# Shaping a helical minibinder against an EVE domain-containing protein

A site made mostly of charged and polar loops poses a chemical problem: water already solvates it well, so a binder must replace that water with well-placed partners. The target here, an EVE domain-containing protein, presents such a surface to an 89-residue minibinder. Every structure and every effect on binding below is a computational prediction, not a measurement.

Target sequence: MAYWLMKSEPEAYSWEQLVKDGSTEWDGVRNNAARLHLKAMVPGDQALFYHSGDARAVVGIMEISRGPQADGADGQWVSVQVKPVAPLAKPVTLKEMKAEPRLAEMQMIRQSRLSVSPVTDAEWAVLTGLAKG

Starting binder: GRQELKEALARVFETKRQLYKIKREVIKREQEVAAEKVAAAKAGGREGFRRALRLAAEVEGLYALNDQLDAVLGVLDKMQDALEDALDQ

Predicted complex (target, then binder):
Amino acid sequence: MAYWLMKSEPEAYSWEQLVKDGSTEWDGVRNNAARLHLKAMVPGDQALFYHSGDARAVVGIMEISRGPQADGADGQWVSVQVKPVAPLAKPVTLKEMKAEPRLAEMQMIRQSRLSVSPVTDAEWAVLTGLAKG
Amino acid sequence: GRQELKEALARVFETKRQLYKIKREVIKREQEVAAEKVAAAKAGGREGFRRALRLAAEVEGLYALNDQLDAVLGVLDKMQDALEDALDQ
């Protein structure tokens, strides 16, 4: 089982909308590095739902419910299906993440333009621990 | 001063919202053009082949535009970092 972080602009698709929908296709990813991360996902992997834009915070945990399949007609891009697992007890802001030395090497922090990035087991534990308060 | 920093941050927020909106439209258009490209290729013949080539070029332009939007959003993220840091001082 692997861990990921996936970014969504909340005005386009929020955590609250995912909870209401029960599941969604995580599509529209058009960056090659992010595409390779999506291709590495398997069902049962978990991901942090990150709100980009103004808030810039992790707000929930979701699960990969279906692995990568074609996104669009010409087969270059892929999407996965996700479902919500649980909201974080407390959102973890990007500022809090940047202030945490144990997250200094986190890929999302080092390469902030990627909308899909891996999270190590140690980083997951630190971040979910911050979410408890 | 502090009020000027808040106004700059608000402008950054609004600009990011507009760029994300544009980015969604670019992706929607790319999906439409890619579907038309596949349909034109399936139709075949000289007409189908020429149309598919034109649509492929349009799709590549939309990919490039999306990359440029991501780059600008990255710059705006760095500006937001700097403004928020200044407001925390």
């Amino acid at each position: 089982m692997a861990y990921w972080l996936m970014k969504s602009e909340p005005e386009a698709y929020s955590w609250e909308q995912l909870v209401k929908d029960g599941s969604t296709e995580w599509d529209g990813v058009r960056n090659n590095a992010a595409r390779l991360h999506l291709k590495a996902m398997v069902p049962g992997d978990q991901a942090l739902f990150y709100h980009s834009g103004d808030a810039r915070a992790v707000v929930g945990i979701m699960e990969i419910s279906r692995g990568p399949q074609a996104d669009g007609a010409d087969g270059q891009w892929v999407s996965v299906q996700v479902k919500p697992v649980a909201p974080l007890a407390k959102p973890v802001t990007l500022k809090e993440m940047k202030a945490e030395p144990r997250l200094a090497e986190m890929q999302m922090i080092r390469q902030s333009r990627l909308s899909v990035s891996p999270v190590t087991d140690a980083e997951w534990a630190v971040l979910t621990g911050l979410a408890k308060g | 001063g502090r009020q000027e920093l808040k106004e700059a941050l608000a402008r950054v927020f609004e600009t990011k919202r507009q760029l994300y909106k544009i980015k969604r439209e670019v992706i929607k258009r790319e999906q439409e053009v890619a579907a038309e490209k596949v349909a034109a290729a399936k139709a075949g013949g000289r007409e189908g082949f020429r149309r598919a080539l034109r649509l492929a070029a349009e799709v590549e332009g939309l990919y490039a535009l999306n990359d440029q939007l991501d780059a600008v959003l990255g710059v705006l993220d760095k500006m937001q970092d700097a403004l928020e840091d200044a407001l925390d001082q």

Each trial makes substitutions in the template, the best design so far. They are carried forward only if the variant ranks higher.

## Trial 1: K16T/E84T

Binder K16, on helix 1, hydrogen-bonds to the backbone of target G53, while E84, on helix 2, forms a salt bridge with target R56. With K16T/E84T in place, the binder is predicted to bind worse. T16 only grazes G53 and T84 has no stable partner, so either loss could be responsible.

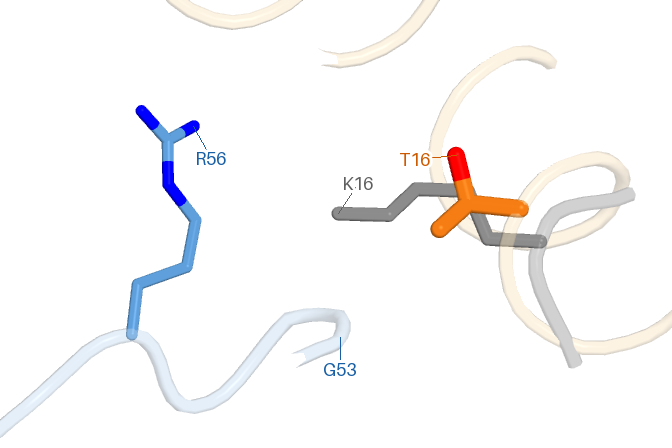
K16T near target G53 and R56, with the old side chain gray, the new one orange and target residues blue. The close-ups each come from a single predicted structure, whose polar contacts are dashed; the text goes by what most predictions agree on, which may be fewer bonds.

## Trial 2: Y20K/Y63E

Binder Y20 rests against target E9, and Y63 contacts and hydrogen-bonds to target Q76 and W77. After Y20K/Y63E, the binder shows a large loss in predicted affinity. No reliable complex emerges, perhaps because flexible charged chains replace two broad rings.

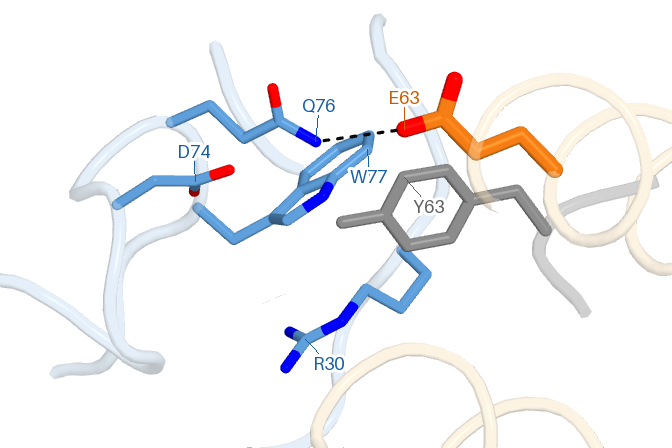
Y63E beside target R30, D74, Q76 and W77.

## Trial 3: F13Y

Binder F13, on helix 1, lies against target D54. With F13Y, the design ends up binding worse in the model. Tyrosine keeps that contact, but binder Q80 loses its hydrogen bond to the D54 backbone, suggesting that the added hydroxyl disturbs the local fit.

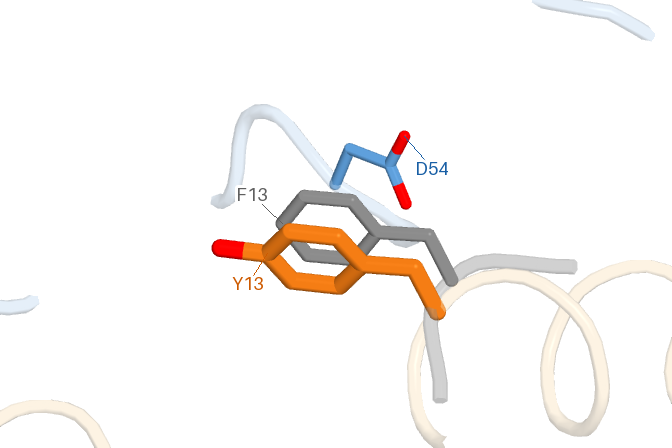
F13Y beside target D54.

## Trial 4: V59Y/G74D

On helix 2, binder V59 has no lasting target contact and G74 brushes target R113. Following V59Y/G74D, predicted binding is sharply reduced. The binder cannot be placed with confidence; added bulk or charge may be responsible, but the cause is unresolved.

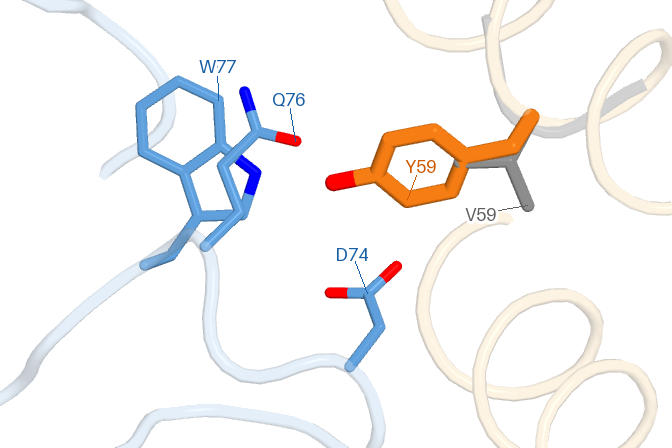
V59Y, overlaid on the template's pose, near target D74, Q76 and W77.

## Trial 5: A34H/A71D

Binder A34 lightly touches target A73 and D74, as binder A71 does target R113. A34H/A71D is expected to make the binder far inferior to the template. Its placement becomes uncertain, possibly because one or both larger, polar side chains fit poorly where a methyl group sat.

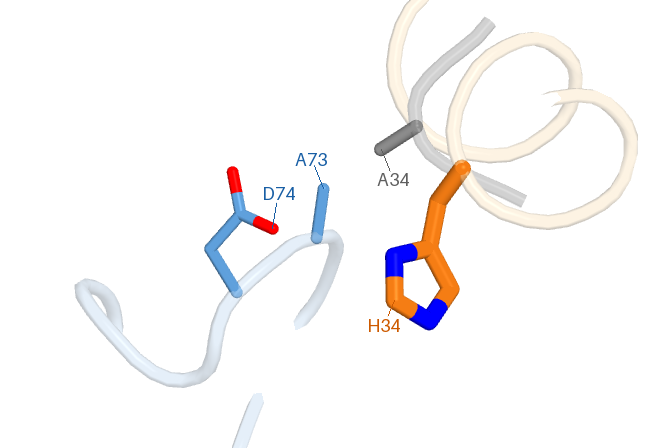
A34H beside target A73 and D74.

## Trial 6: E30R/A39E

On helix 1, binder E30 forms a salt bridge with target R30, while A39 has no regular partner. With E30R/A39E in place, computed binding is much worse. No dependable pose results. Setting arginine against arginine is a likely cause, although A39E may contribute.

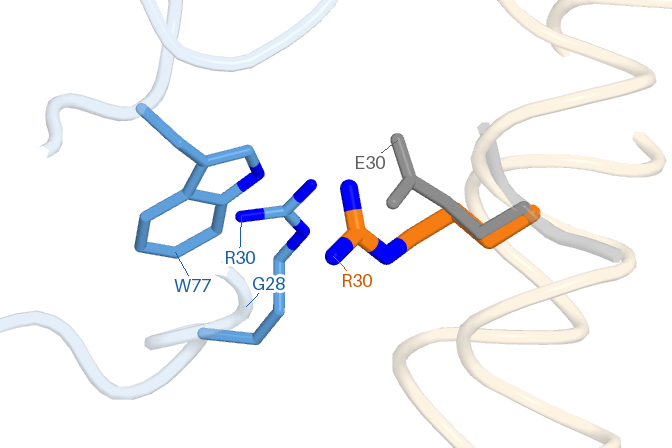
E30R, overlaid on the template's pose, near target G28, R30 and W77.

## Trial 7: R17K/E30R

Binder R17 touches target E11 and pairs with target D54, while binder E30 pairs with target R30. After R17K/E30R, predicted affinity falls steeply. Again the complex is poorly defined. The shared charge reversal is the natural suspect, though neither trial isolates it.

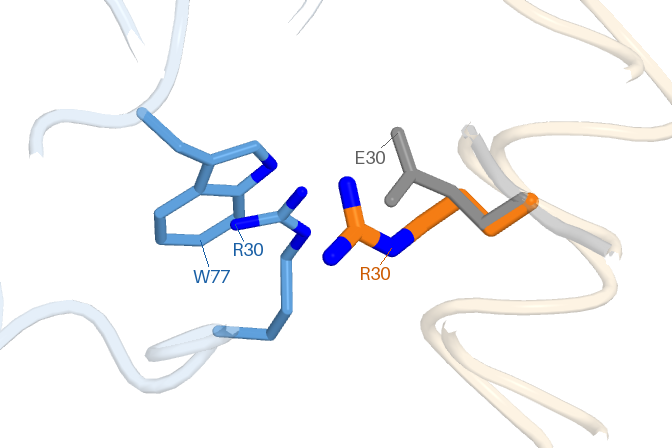
E30R, superimposed on the template's pose, near target R30 and W77.

## Trial 8: K21R/V72A

Neither binder K21, on helix 1, nor V72, on helix 2, consistently touches the target. With K21R/V72A, the design ends up binding better in the model and becomes the template. R21 just reaches target E11, and binder Y20 gains a hydrogen bond to target S52. Arginine may suit this acidic patch, but neither substitution can be credited alone.

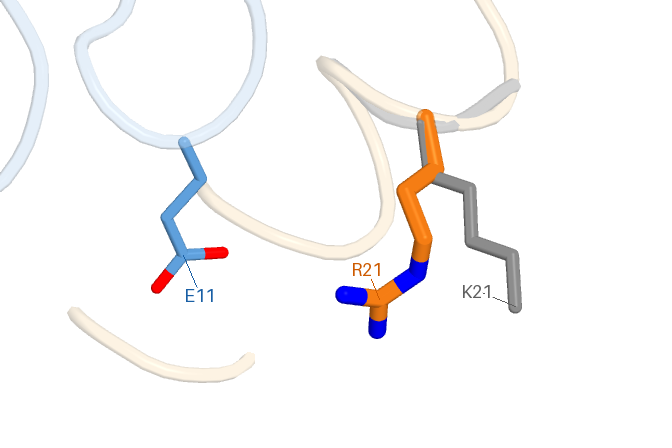
K21R beside target E11.

## Trial 9: D70Y

Binder D70, on helix 2, grazes target R113. Following D70Y, predicted binding is reduced. Tyrosine only skims target R113 and S115, and binder Y20 loses its bond to target S52. The ring apparently offers too little to replace an acid near an arginine.

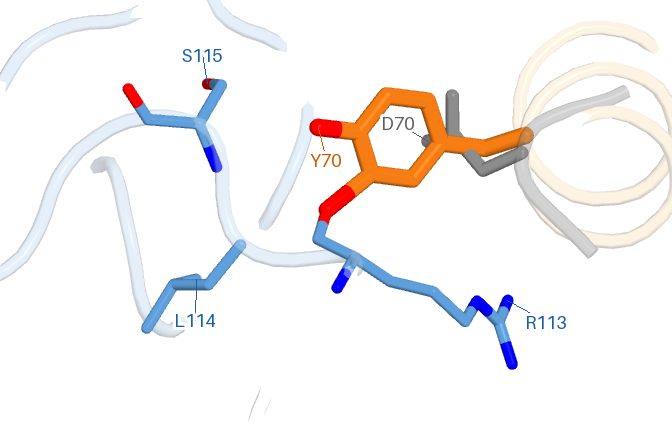
D70Y near target R113, L114 and S115.

## Trial 10: E30M/A34Q

Binder E30 pairs with target R30, and A34 sits at the edge of target A73 and D74. E30M/A34Q is expected to make the binder inferior to the template. Methionine still lies along R30 and Q34 meets D74, but the salt bridge disappears, as do binder Y20's bond to target S52 and binder Y63's packing against target Q76. The added contact probably fails to cover these losses.

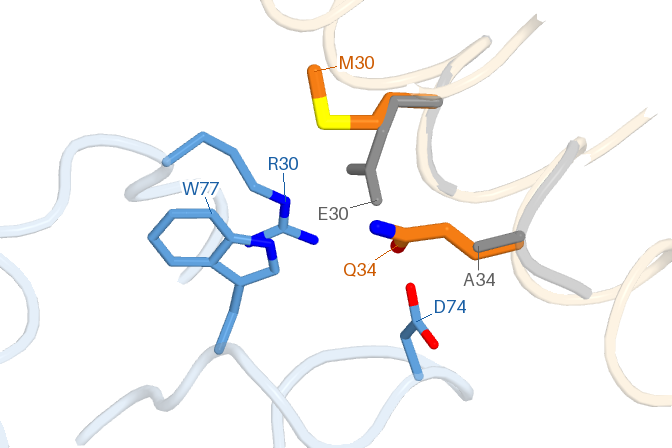
E30M/A34Q near target R30, D74 and W77.

## Trial 11: E30Q

This substitution removes the charge that binder E30 presents to target R30 while nearly preserving its shape. With E30Q in place, the binder is predicted to bind far worse. Glutamine touches R30 without a salt bridge, and binder K37 loses its own bridge to target D74. This single change argues that negative charge matters here, though why E30M/A34Q suffers less is unclear.

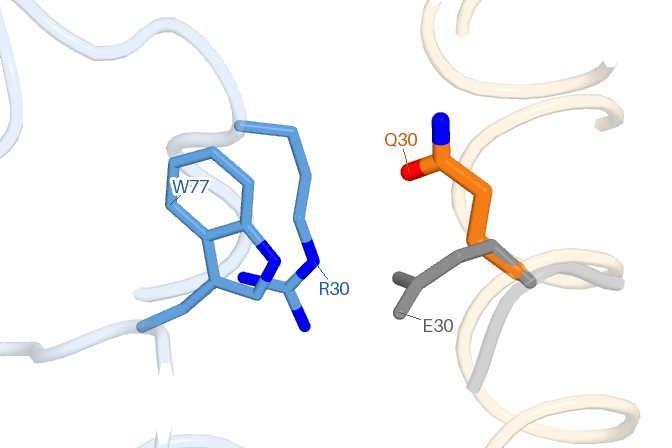
E30Q beside target R30 and W77.

## Trial 12: Y63L

Binder Y63, on helix 2, lies against target Q76 and W77 and hydrogen-bonds to both. After Y63L, the binder shows a gain in predicted affinity and becomes the template. Leucine gives up those bonds and nestles against target R30 and W77. A compact nonpolar group plausibly fits the indole ring and the arginine's hydrocarbon stem, with no hydroxyl to strip of water.

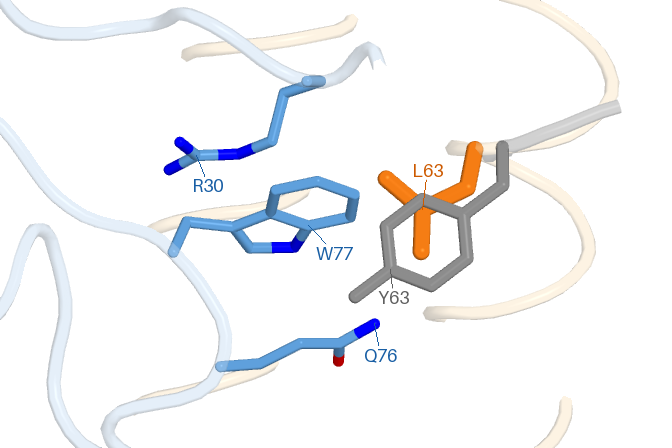
Y63L beside target R30, Q76 and W77.

## Trial 13: K37R/D70Y

Binder K37 forms a salt bridge with target D74, and binder D70 brushes target R113. With K37R/D70Y, modelled binding ends up worse. R37 hardly reaches D74, Y70 makes only glancing contacts, and binder Y20 again loses its bond to target S52. D70Y is unfavorable alone, so the share due to K37R is uncertain.

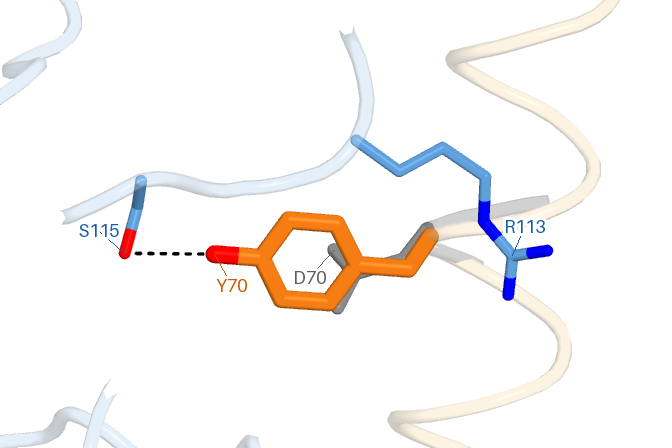
D70Y near target R113 and S115.

## Trial 14: A34T/F49I

Binder A34 lightly contacts target A73 and D74, while F49, on helix 2, has no stable target partner. Following A34T/F49I, predicted binding is enhanced, and both substitutions enter the template. T34 sits against D74, although binder K16 loses its packing against target G53. Threonine may fill a small gap, but an indirect effect of F49I is also possible.

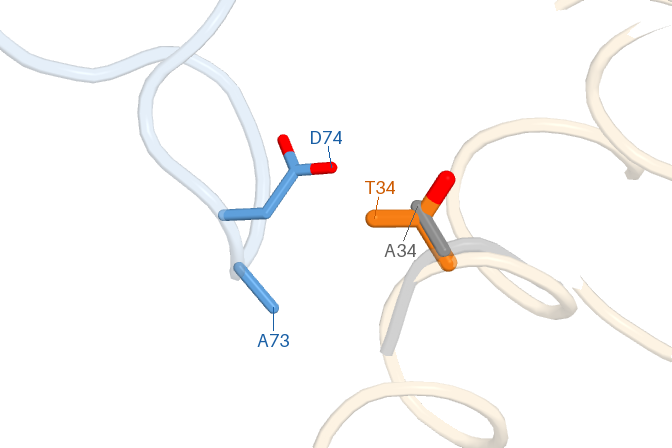
A34T beside target A73 and D74.

## Trial 15: Q80E/D81E

Binder Q80 hydrogen-bonds to the backbone of target D54 and touches target R56; binder D81 bridges target R56 and K98. Q80E/D81E is expected to make the binder far inferior to the template. E80 pairs with R56 but loses the backbone bond, E81 keeps only K98, and binder D77 loses its bonds to R56. Geometry seems to matter more here than total negative charge.

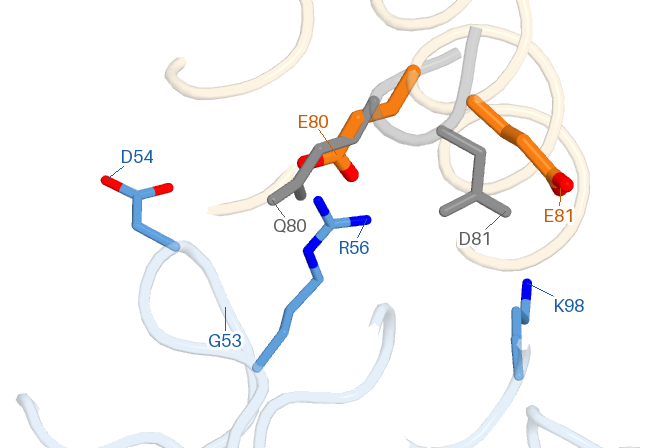
Q80E/D81E near target G53, D54, R56 and K98.

## Trial 16: R24K

Binder R24, on helix 1, pairs with target E9 and rests against target A12. With R24K in place, predicted binding is about the same, so the template keeps arginine. Lysine loses the salt bridge and merely brushes A12, suggesting that this pair is dispensable, at least while the position stays positive.

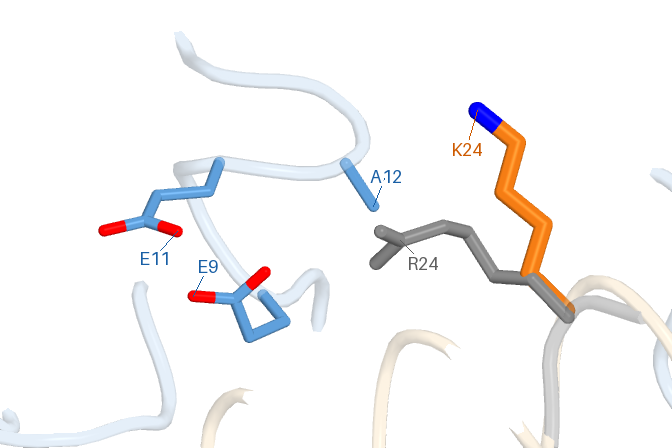
R24K near target E9, E11 and A12.

## Trial 17: D81K

Binder D81, on helix 2, forms salt bridges with target R56 and K98. After D81K, the binder shows a large loss in computed affinity. Lysine finds no lasting partner, and the bonds from binder D77 to target R56 and binder Y20 to target S52 vanish. Repulsion from the basic patch probably unsettles the wider network.

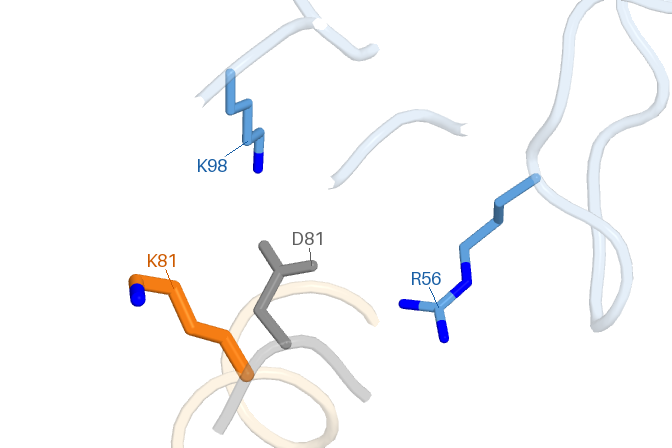
D81K near target R56 and K98.

## Trial 18: F13K/Y20E

Binder F13 lies against target D54, while Y20 contacts target E9 and hydrogen-bonds to target S52. With F13K/Y20E, the design ends up binding worse in the model. K13 scarcely touches D54, and E20 sits near the like-charged E9. Binder E20, D70 and D77 all pair with target R113, but bonds to target G53 and R56 are lost. The new salt bridges apparently do not repay the disruption.

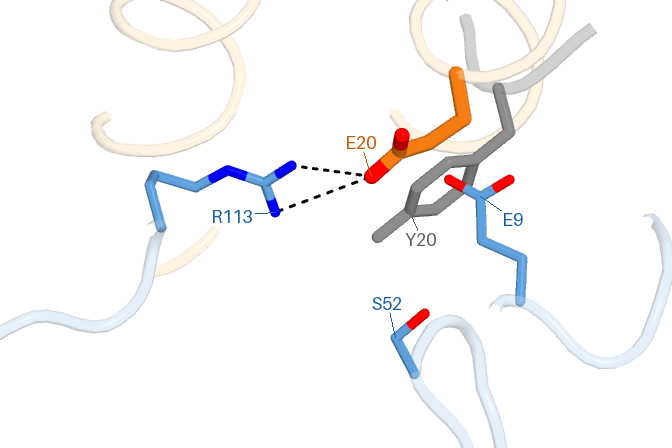
Y20E near target E9, S52 and R113.

## Trial 19: R21K/Q31Y

In the current template, binder R21 pairs with target E11 and binder Q31 hydrogen-bonds to target D71. R21K/Q31Y is expected to leave binding on par with the template and is not kept. K21 loses its partner, while Y31 retains the D71 bond, adds one to the backbone of target G28, and lies against target G28, D71 and G72. Gain and loss may cancel, or both may be small.

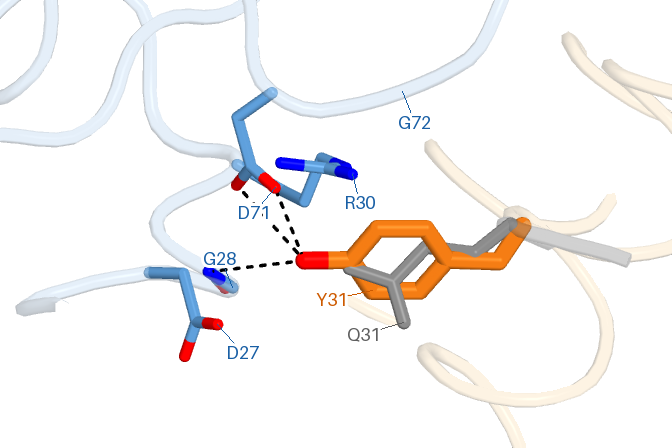
Q31Y near target D27, G28, R30, D71 and G72.

## The resulting design

The best design carries K21R/A34T/F49I/Y63L/V72A. It is predicted to bind far better than the start, with a confidently modelled interface.

Final binder: GRQELKEALARVFETKRQLYRIKREVIKREQEVTAEKVAAAKAGGREGIRRALRLAAEVEGLLALNDQLDAALGVLDKMQDALEDALDQ

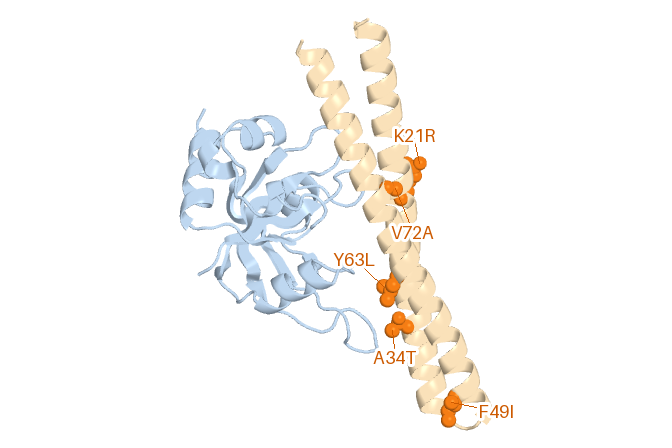
The final complex, with the target pale blue, the binder pale orange and side chains that differ from the start as orange spheres.

## What this target wants from a binder

The predictions favor precisely placed acids facing the target's basic residues. The clearest cases are binder E30 against target R30, and binder D81 between target R56 and K98. Binder D77, Q80 and E84 complete the network around R56, while D88 pairs with target K95, a contact not tested here.

They also favor close, modest packing: phenylalanine at binder position 13 and leucine at 63, each preferred to tyrosine in a single substitution. Binder Y20 by target E9 and S52, R21 by target E11, and T34 and K37 by target D74 belong to the preferred design, though their support comes from paired substitutions. Binder position 24 accepts either arginine or lysine.

The predictions disfavor neutralizing binder E30, placing positive charge at 30 or 81, changing 80 and 81 together to glutamate, putting tyrosine at 70, and swapping interface rings for charged chains. On this polar surface, a new contact appears worthwhile only when it outweighs the contacts it disturbs.